# Mutations at the interface of a TadA minibinder

The target is the tRNA adenosine(34) deaminase TadA from *Candidatus* Legionella polyplacis.

Target sequence: MGIVYRTSDLFWMKKAYNFALIAKDEGEVPVGSVITTSEQTLVGYGWNQVLQKCDPCAHAEINAIRLAALNLKKFKLLDTMIYSTLEPCYMCAGAIIQSRIGRIIFSLRNIRNGACGSICNLFNNNLLNYRVKIDEGILELECSKLLDDFFDKCRKS

Starting binder sequence: SSEYKVHIDSPYAEDIMMEVAYKFTKALEADESLAKHRNALKMPMAEGTKLVITIIGSKNGVETFKQIIEDVIKKYQ

Folding the sequences together gives this model.
């Protein structure tokens, strides 16, 4: 049985993909993220800005979480979900845990740095008093091509 | 607090949403005082031409984000 997606999951991952295109246009690793409520309200969004901000922590997920917290005026983002075009690294997975986001959907696995099932799974810990649903693979081909094209350009320069 | 809500029905609704989101981000980066405003974007689940944007916050902050939205909408007319 393959991965089962809600219609809304495709819609929001397409928005995350569009934010990844912004990162690409700014010369950043093309990763985008959005955060939505259970009522399908966009409350957080971001794209990779590590180079622009000279900030190694300015990942799409961190930017999206910070904006969602501001918009909701909360530091626990209960009943929200995060869509990211690339599997979160362990820094961003830790931020998701800290934020109490209830569901993670990512498109492409991050083989080298992914902490949601690739190099580790931070959410597979019996000591956590927090459960999160993890889904993957929406827009995988499109997100894979976007990253491949970006890194192919980097190798040629 | 103040509120600004706009209903957009345009074949460019997604382009408008993305450009508004981009310019909101740049405005927040330029002026930290704007961070105290709520700027949730609400997009209907049905695909199409409709976009709803709601901004709630201080009068001056809402006016700043309202101006961004109106300028982007005018660009796509």

All structures and binding outcomes described here are computed, not measured.

## The second strand and adjoining loop

The first candidate changes N to Q at position 39, L to F at 41 and M to F at 43. Originally, position 39 hydrogen-bonds to target N71, 41 pairs backbones with target L42, and 43 rests against target F11.

Predicted affinity is higher, and this three-mutation design becomes the incumbent. Binder F43 takes over the pairing with target L42, F41 meets target Y45, L67 and N71, and Q39 makes little contact. The shifted strand may bury more nonpolar surface, although no single mutation can be credited.

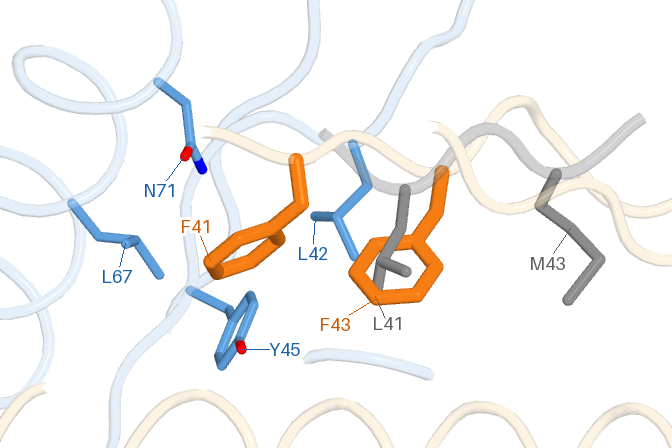
L to F at 41 and M to F at 43 near target L42, Y45, L67 and N71, with old side chains gray, new ones orange and target residues blue. These views use one predicted model apiece and draw its polar contacts as dashes; the description keeps to bonds found in a majority of the models.

The next candidate changes R to N at position 38, K to E at 42 and F to M at 43, which contact target K73, T41 and L42, respectively. It scores far below the incumbent. Binder M43 keeps the backbone pairing, but N38 and E42 only graze the target, so lost packing may be responsible.

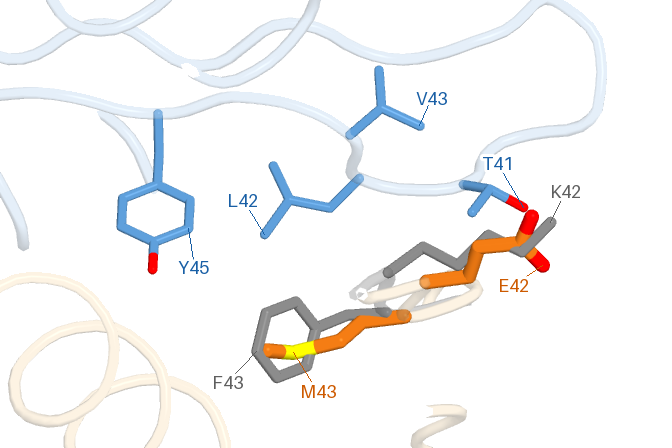
F to M at 43 and K to E at 42, beside target T41, L42 and V43.

K to E at position 42, against target T41, is then combined with F to Y at 43, the partner of target L42. The pair is predicted to be harmful. Binder E42 still touches T41, but Y43 moves to target F11 and gives up its backbone pairing, a plausible cost. The helix also loses hydrogen bonds to target E26 and Q52.

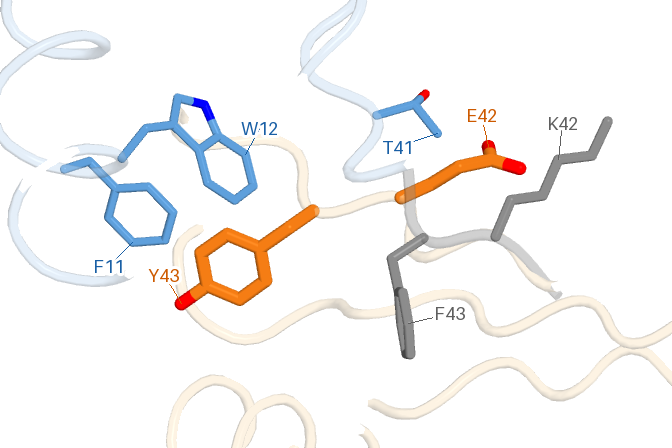
F to Y at 43 and K to E at 42, with target F11, W12 and T41.

## The first helix and nearby positions

Another candidate changes M to Q at position 17, Y to A at 22 and A to G at 46. Binder M17 lies against target K15, Y22 covers target I22 and W47 while hydrogen-bonding to E26, and A46 brushes target F11.

Predicted affinity is lower. Binder Q17 hydrogen-bonds to K15 and G46 remains peripheral, but A22 scarcely reaches its partners, and K26 loses its polar contacts. Removing the ring probably leaves a hydrophobic patch poorly covered.

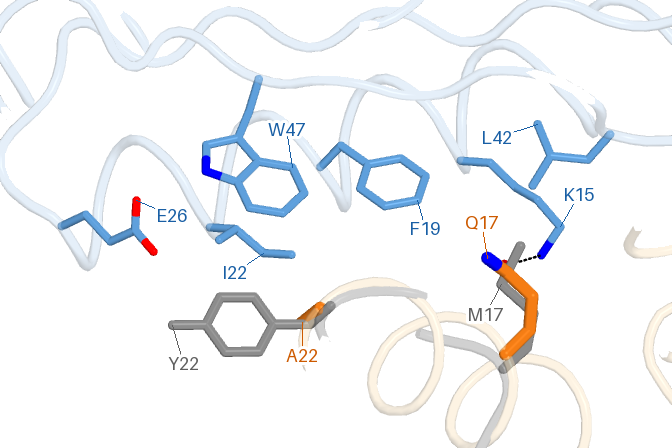
Y to A at 22 and M to Q at 17, near target K15, I22, E26 and W47.

Y to H at position 22 comes with K to R at 26 and F to N at 41. Besides the tyrosine's contacts, these mutations involve a salt bridge to target E26, a hydrogen bond to target Q52 and packing against target Y45 and L67. The combination is predicted to be strongly deleterious. No reliable binding pose emerges, so contacts cannot identify the cause.

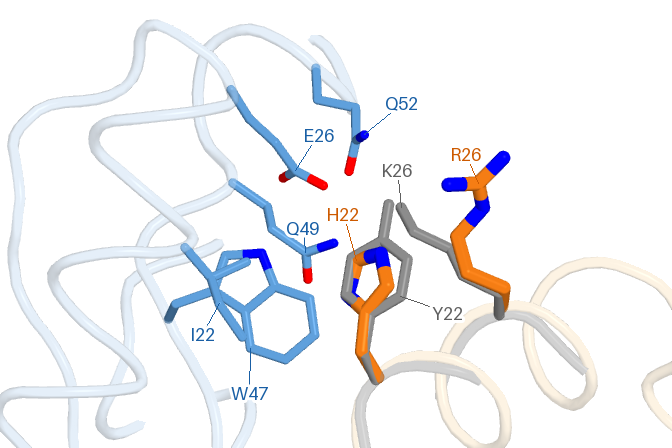
Y to H at 22 and K to R at 26, overlaid on the earlier pose beside target I22, E26, W47 and Q52.

## The loops flanking the strand

The following candidate changes A to M at position 35, K to L at 42 and P to F at 44. Binder A35 skims target L70, K42 touches target T41, and P44 lies loosely by target W12, Q40 and T41.

It scores far below the incumbent. The pose shifts: binder M35 packs against L70, L42 bonds through its backbone to target N71, and F44 pairs with target L42. Binder M45 loses target S8 and Q40, suggesting that the new contacts displace more useful ones.

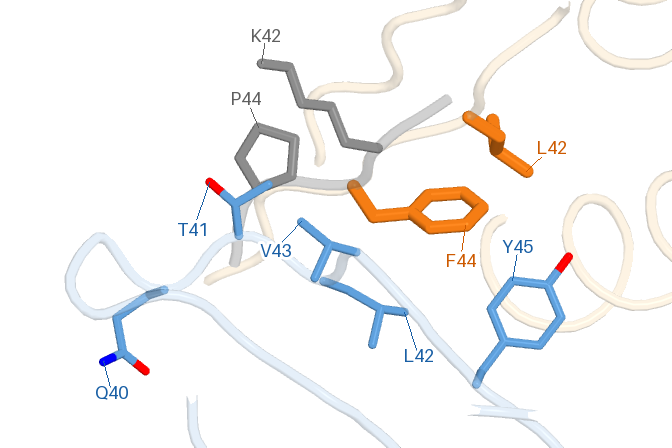
P to F at 44 and K to L at 42, alongside target Q40, T41, L42 and V43.

M to L at position 45 is tested with A to L at 46. The methionine contacts target S8, F11, W12 and Q40, whereas the alanine only brushes F11. Predicted affinity is lower. Binder L45 retains only packing with Q40 and L46 finds no stable partner, so branched leucine may lack methionine's reach.

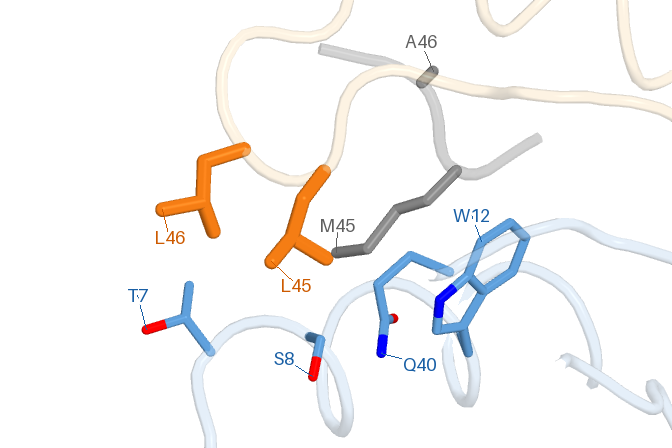
M to L at 45 and A to L at 46, near target S8, W12 and Q40.

## The helix face around target Y45 and E26

Y to R at position 22 replaces the ring facing target I22, E26 and W47, while F to L at 24 alters a marginal contact with target Y45. This candidate is predicted to be deleterious. Binder R22 keeps those neighbors and forms a salt bridge with E26, L24 stays marginal, and E29 loses its bond to target Q49. The added charge pair may not compensate for aromatic packing.

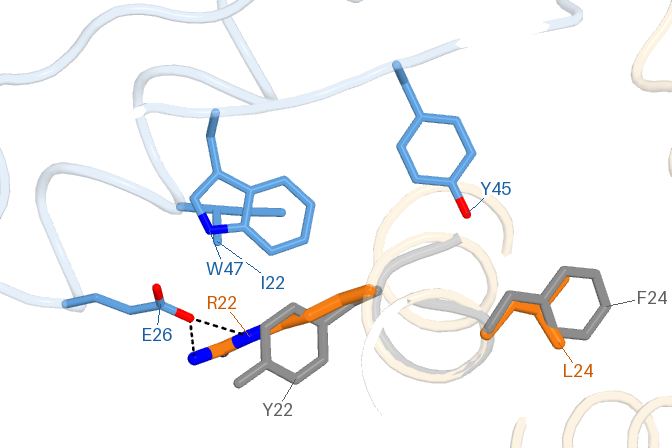
Y to R at 22 and F to L at 24, with target I22, E26, Y45 and W47.

The next mutations are A to F at position 21, F to M at 41 and P to Q at 44. Binder A21 sits against target F19 and Y45, F41 contacts target Y45, L67 and N71, and P44 is peripheral. The set is predicted to be very harmful, and the model finds no dependable pose. Crowding at position 21 is one possible cause, but there are no contacts to confirm it.

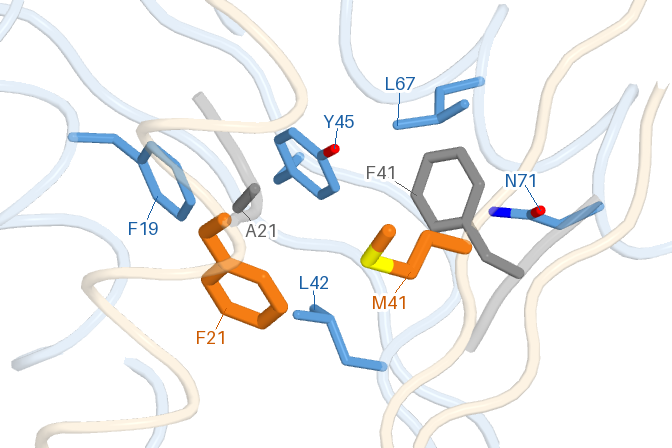
A to F at 21 and F to M at 41, near target F19, Y45 and L67.

F to L at position 24, at the fringe of target Y45, returns with K to L at 26, which bonds to target E26 and Q52. Predicted affinity is much lower. Binder L24 remains marginal, L26 has no lasting contact, and E29 again loses target Q49. Leucine cannot replace lysine's charged and polar interactions, which likely explains the drop.

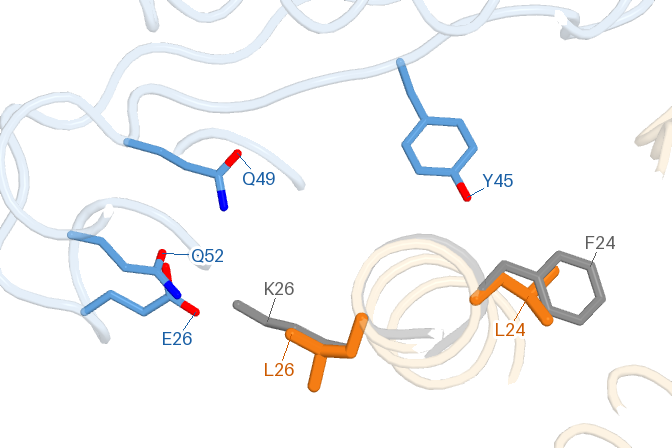
K to L at 26 and F to L at 24, with target E26, Y45 and Q52.

## The strand beside target T41 and V43

A to F at position 40, which touches target N71, is paired with A to E at 46, which grazes target F11. The candidate scores above the incumbent and replaces it, carrying both mutations forward.

Binder F40 spans target T41, V43 and N71, while E46 hardly engages the target. The added packing is the likelier source of the gain, though it is not isolated. The strand also resettles, with binder F41 pairing with target L42 and F43 resting on target F11 and W12.

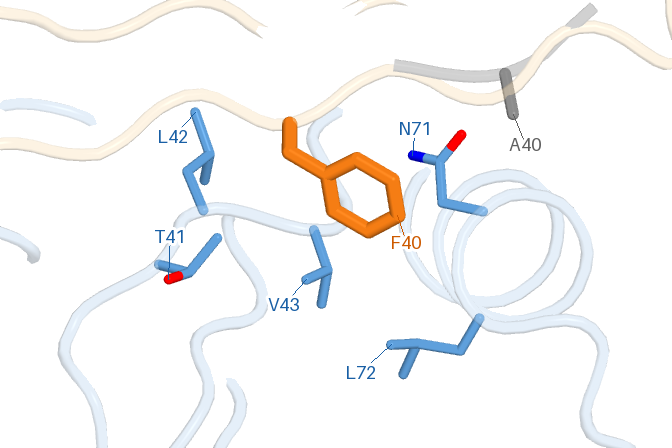
A to F at 40, beside target T41, V43 and N71.

A to M at position 21, against target F19 and Y45, accompanies F to L at 40, against target T41, V43 and N71. Together they are predicted to be strongly deleterious. Binder M21 reaches target L42 but loses its backbone hydrogen bond to Y45, and L40 keeps only T41. A crowded helix and reduced strand packing may both contribute.

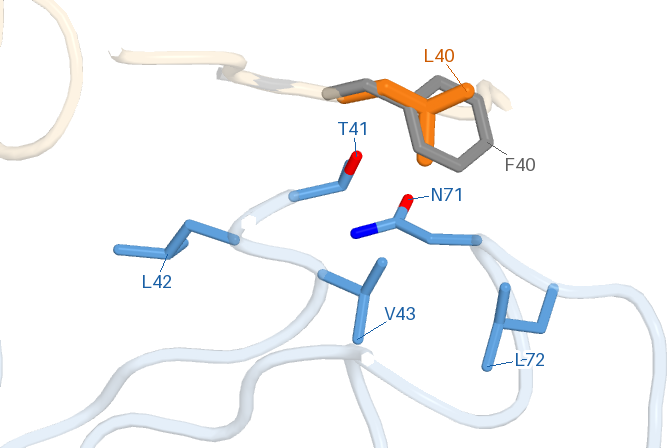
F to L at 40, near target T41, V43 and N71.

Another candidate changes E to K at position 29, F to W at 40 and K to R at 42. Binder E29 bonds to target Q49 and K53, F40 covers target T41, V43 and N71, and K42 only skirts target E39, Q40 and T41.

The combination is predicted to be neutral, so the incumbent stays. Binder K29 hydrogen-bonds to target Q52, W40 retains T41 and V43, R42 packs on T41, and F43 pairs backbones with target Q40. These gains may offset the lost salt bridge.

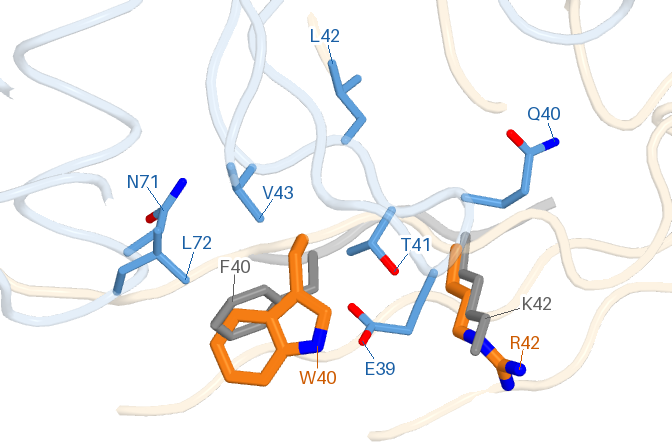
F to W at 40 and K to R at 42, with target Q40, T41, V43 and N71.

F to L at position 41 and F to M at 43 restore the starting residues at sites now contacting target L42 and target F11 and W12, respectively. Predicted affinity is lower. Binder L41 keeps the backbone pairing, but M43 loses W12. This suggests that at least one of the two rings contributes useful packing.

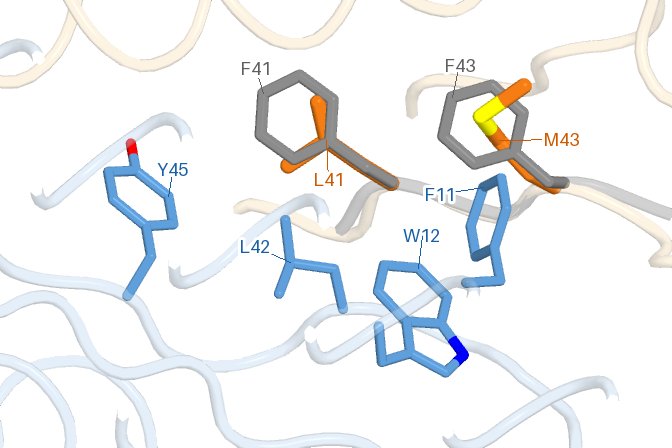
F to L at 41 and F to M at 43, near target F11, W12 and L42.

## The charged ends of the helix

Three mutations change E to R at position 14, K to N at 26 and E to A at 29. The original residues form salt bridges with target K15, E26 and K53, respectively. The candidate scores below the incumbent. Binder R14 still packs against target F11 and K15 but places like charges together, while N26 and A29 disengage. Lost charge complementarity is the probable reason.

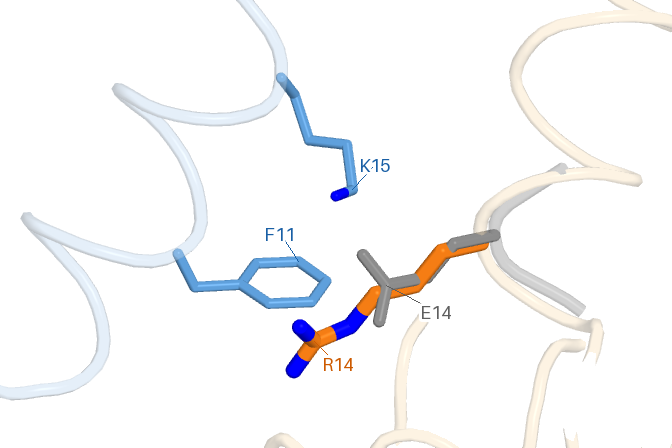
E to R at 14, beside target F11 and K15.

## The strand beside target L42 and Y45

F to L at position 24, loosely adjacent to target Y45, is combined with F to W at 41, the backbone partner of target L42. The pair is predicted to be harmless but no better, and is not kept. Binder W41 preserves the pairing and reaches Y45, while L24 remains peripheral. Position 41 appears to have room for a larger ring, and the mutation at 24 was probably not the main cost in earlier candidates.

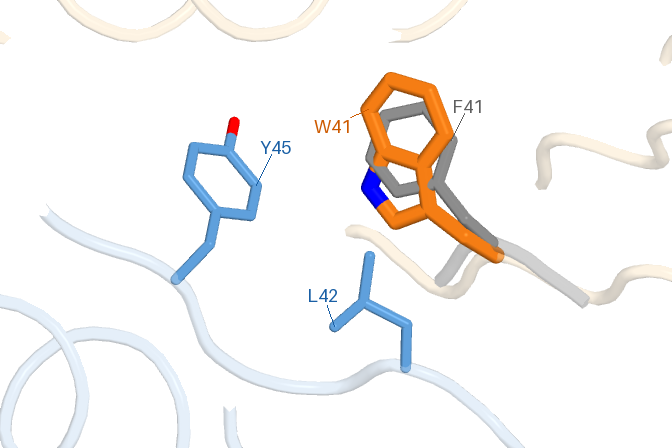
F to W at 41, with target L42 and Y45.

A further candidate changes F to I at position 40, F to Y at 41 and K to V at 42. The old residues cover target T41, V43 and N71, pair with target L42, and skirt target T41, respectively.

Predicted affinity is essentially unchanged, and the incumbent remains. Binder I40 keeps only N71, but Y41 adds target Y45, V42 packs against T41, and F43 pairs with target Q40. Neighboring residues may therefore compensate for a smaller side chain at 40.

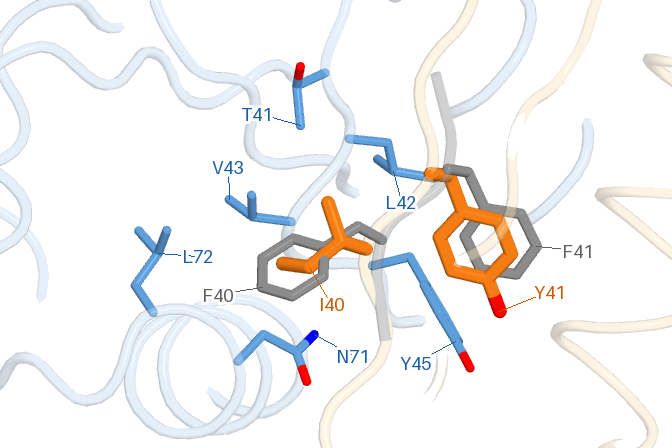
F to I at 40 and F to Y at 41, near target T41, L42, V43, Y45 and N71.

## What the predictions favor

The best design carries N to Q at position 39, A to F at 40, L to F at 41, M to F at 43 and A to E at 46. Its predicted affinity is much higher than that of the starting binder, and its interface is modelled with confidence.

Final binder sequence: SSEYKVHIDSPYAEDIMMEVAYKFTKALEADESLAKHRQFFKFPMEEGTKLVITIIGSKNGVETFKQIIEDVIKKYQ

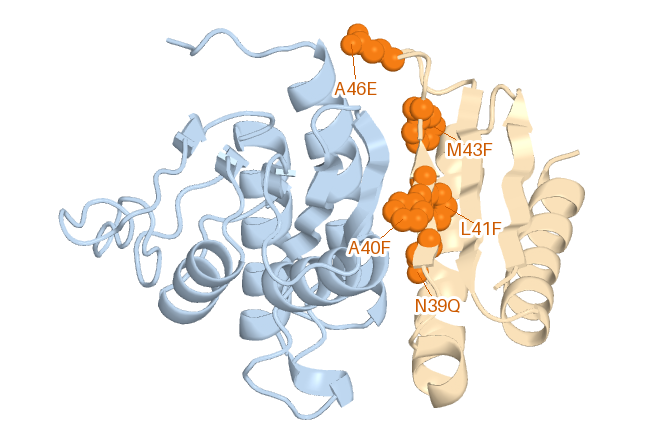
The final complex, with the target pale blue, the binder pale orange and side chains that differ from the start as orange spheres.

On the binder's helix, the predictions favor methionines at 17 and 18 against target K15, N18 and F19, a small residue at 21 against target F19 and Y45, and tyrosine at 22 over target I22 and W47. Binder E14, K26 and E29 complement target K15, E26 and K53, although a change at 29 is tolerated in one combination.

Along the strand, they favor backbone pairing with target L42, supported by large hydrophobic side chains. Phenylalanine suits position 40 against target T41 and V43, any of F, W or Y fits 41, and phenylalanine at 43 covers target F11 and W12. Binder Q39 hydrogen-bonds to target Y45.

The changes to avoid, all inferred from combined mutations, are bulk at 21, loss of tyrosine at 22, an uncharged residue at 26, glutamate at 42, and loop substitutions that displace the strand.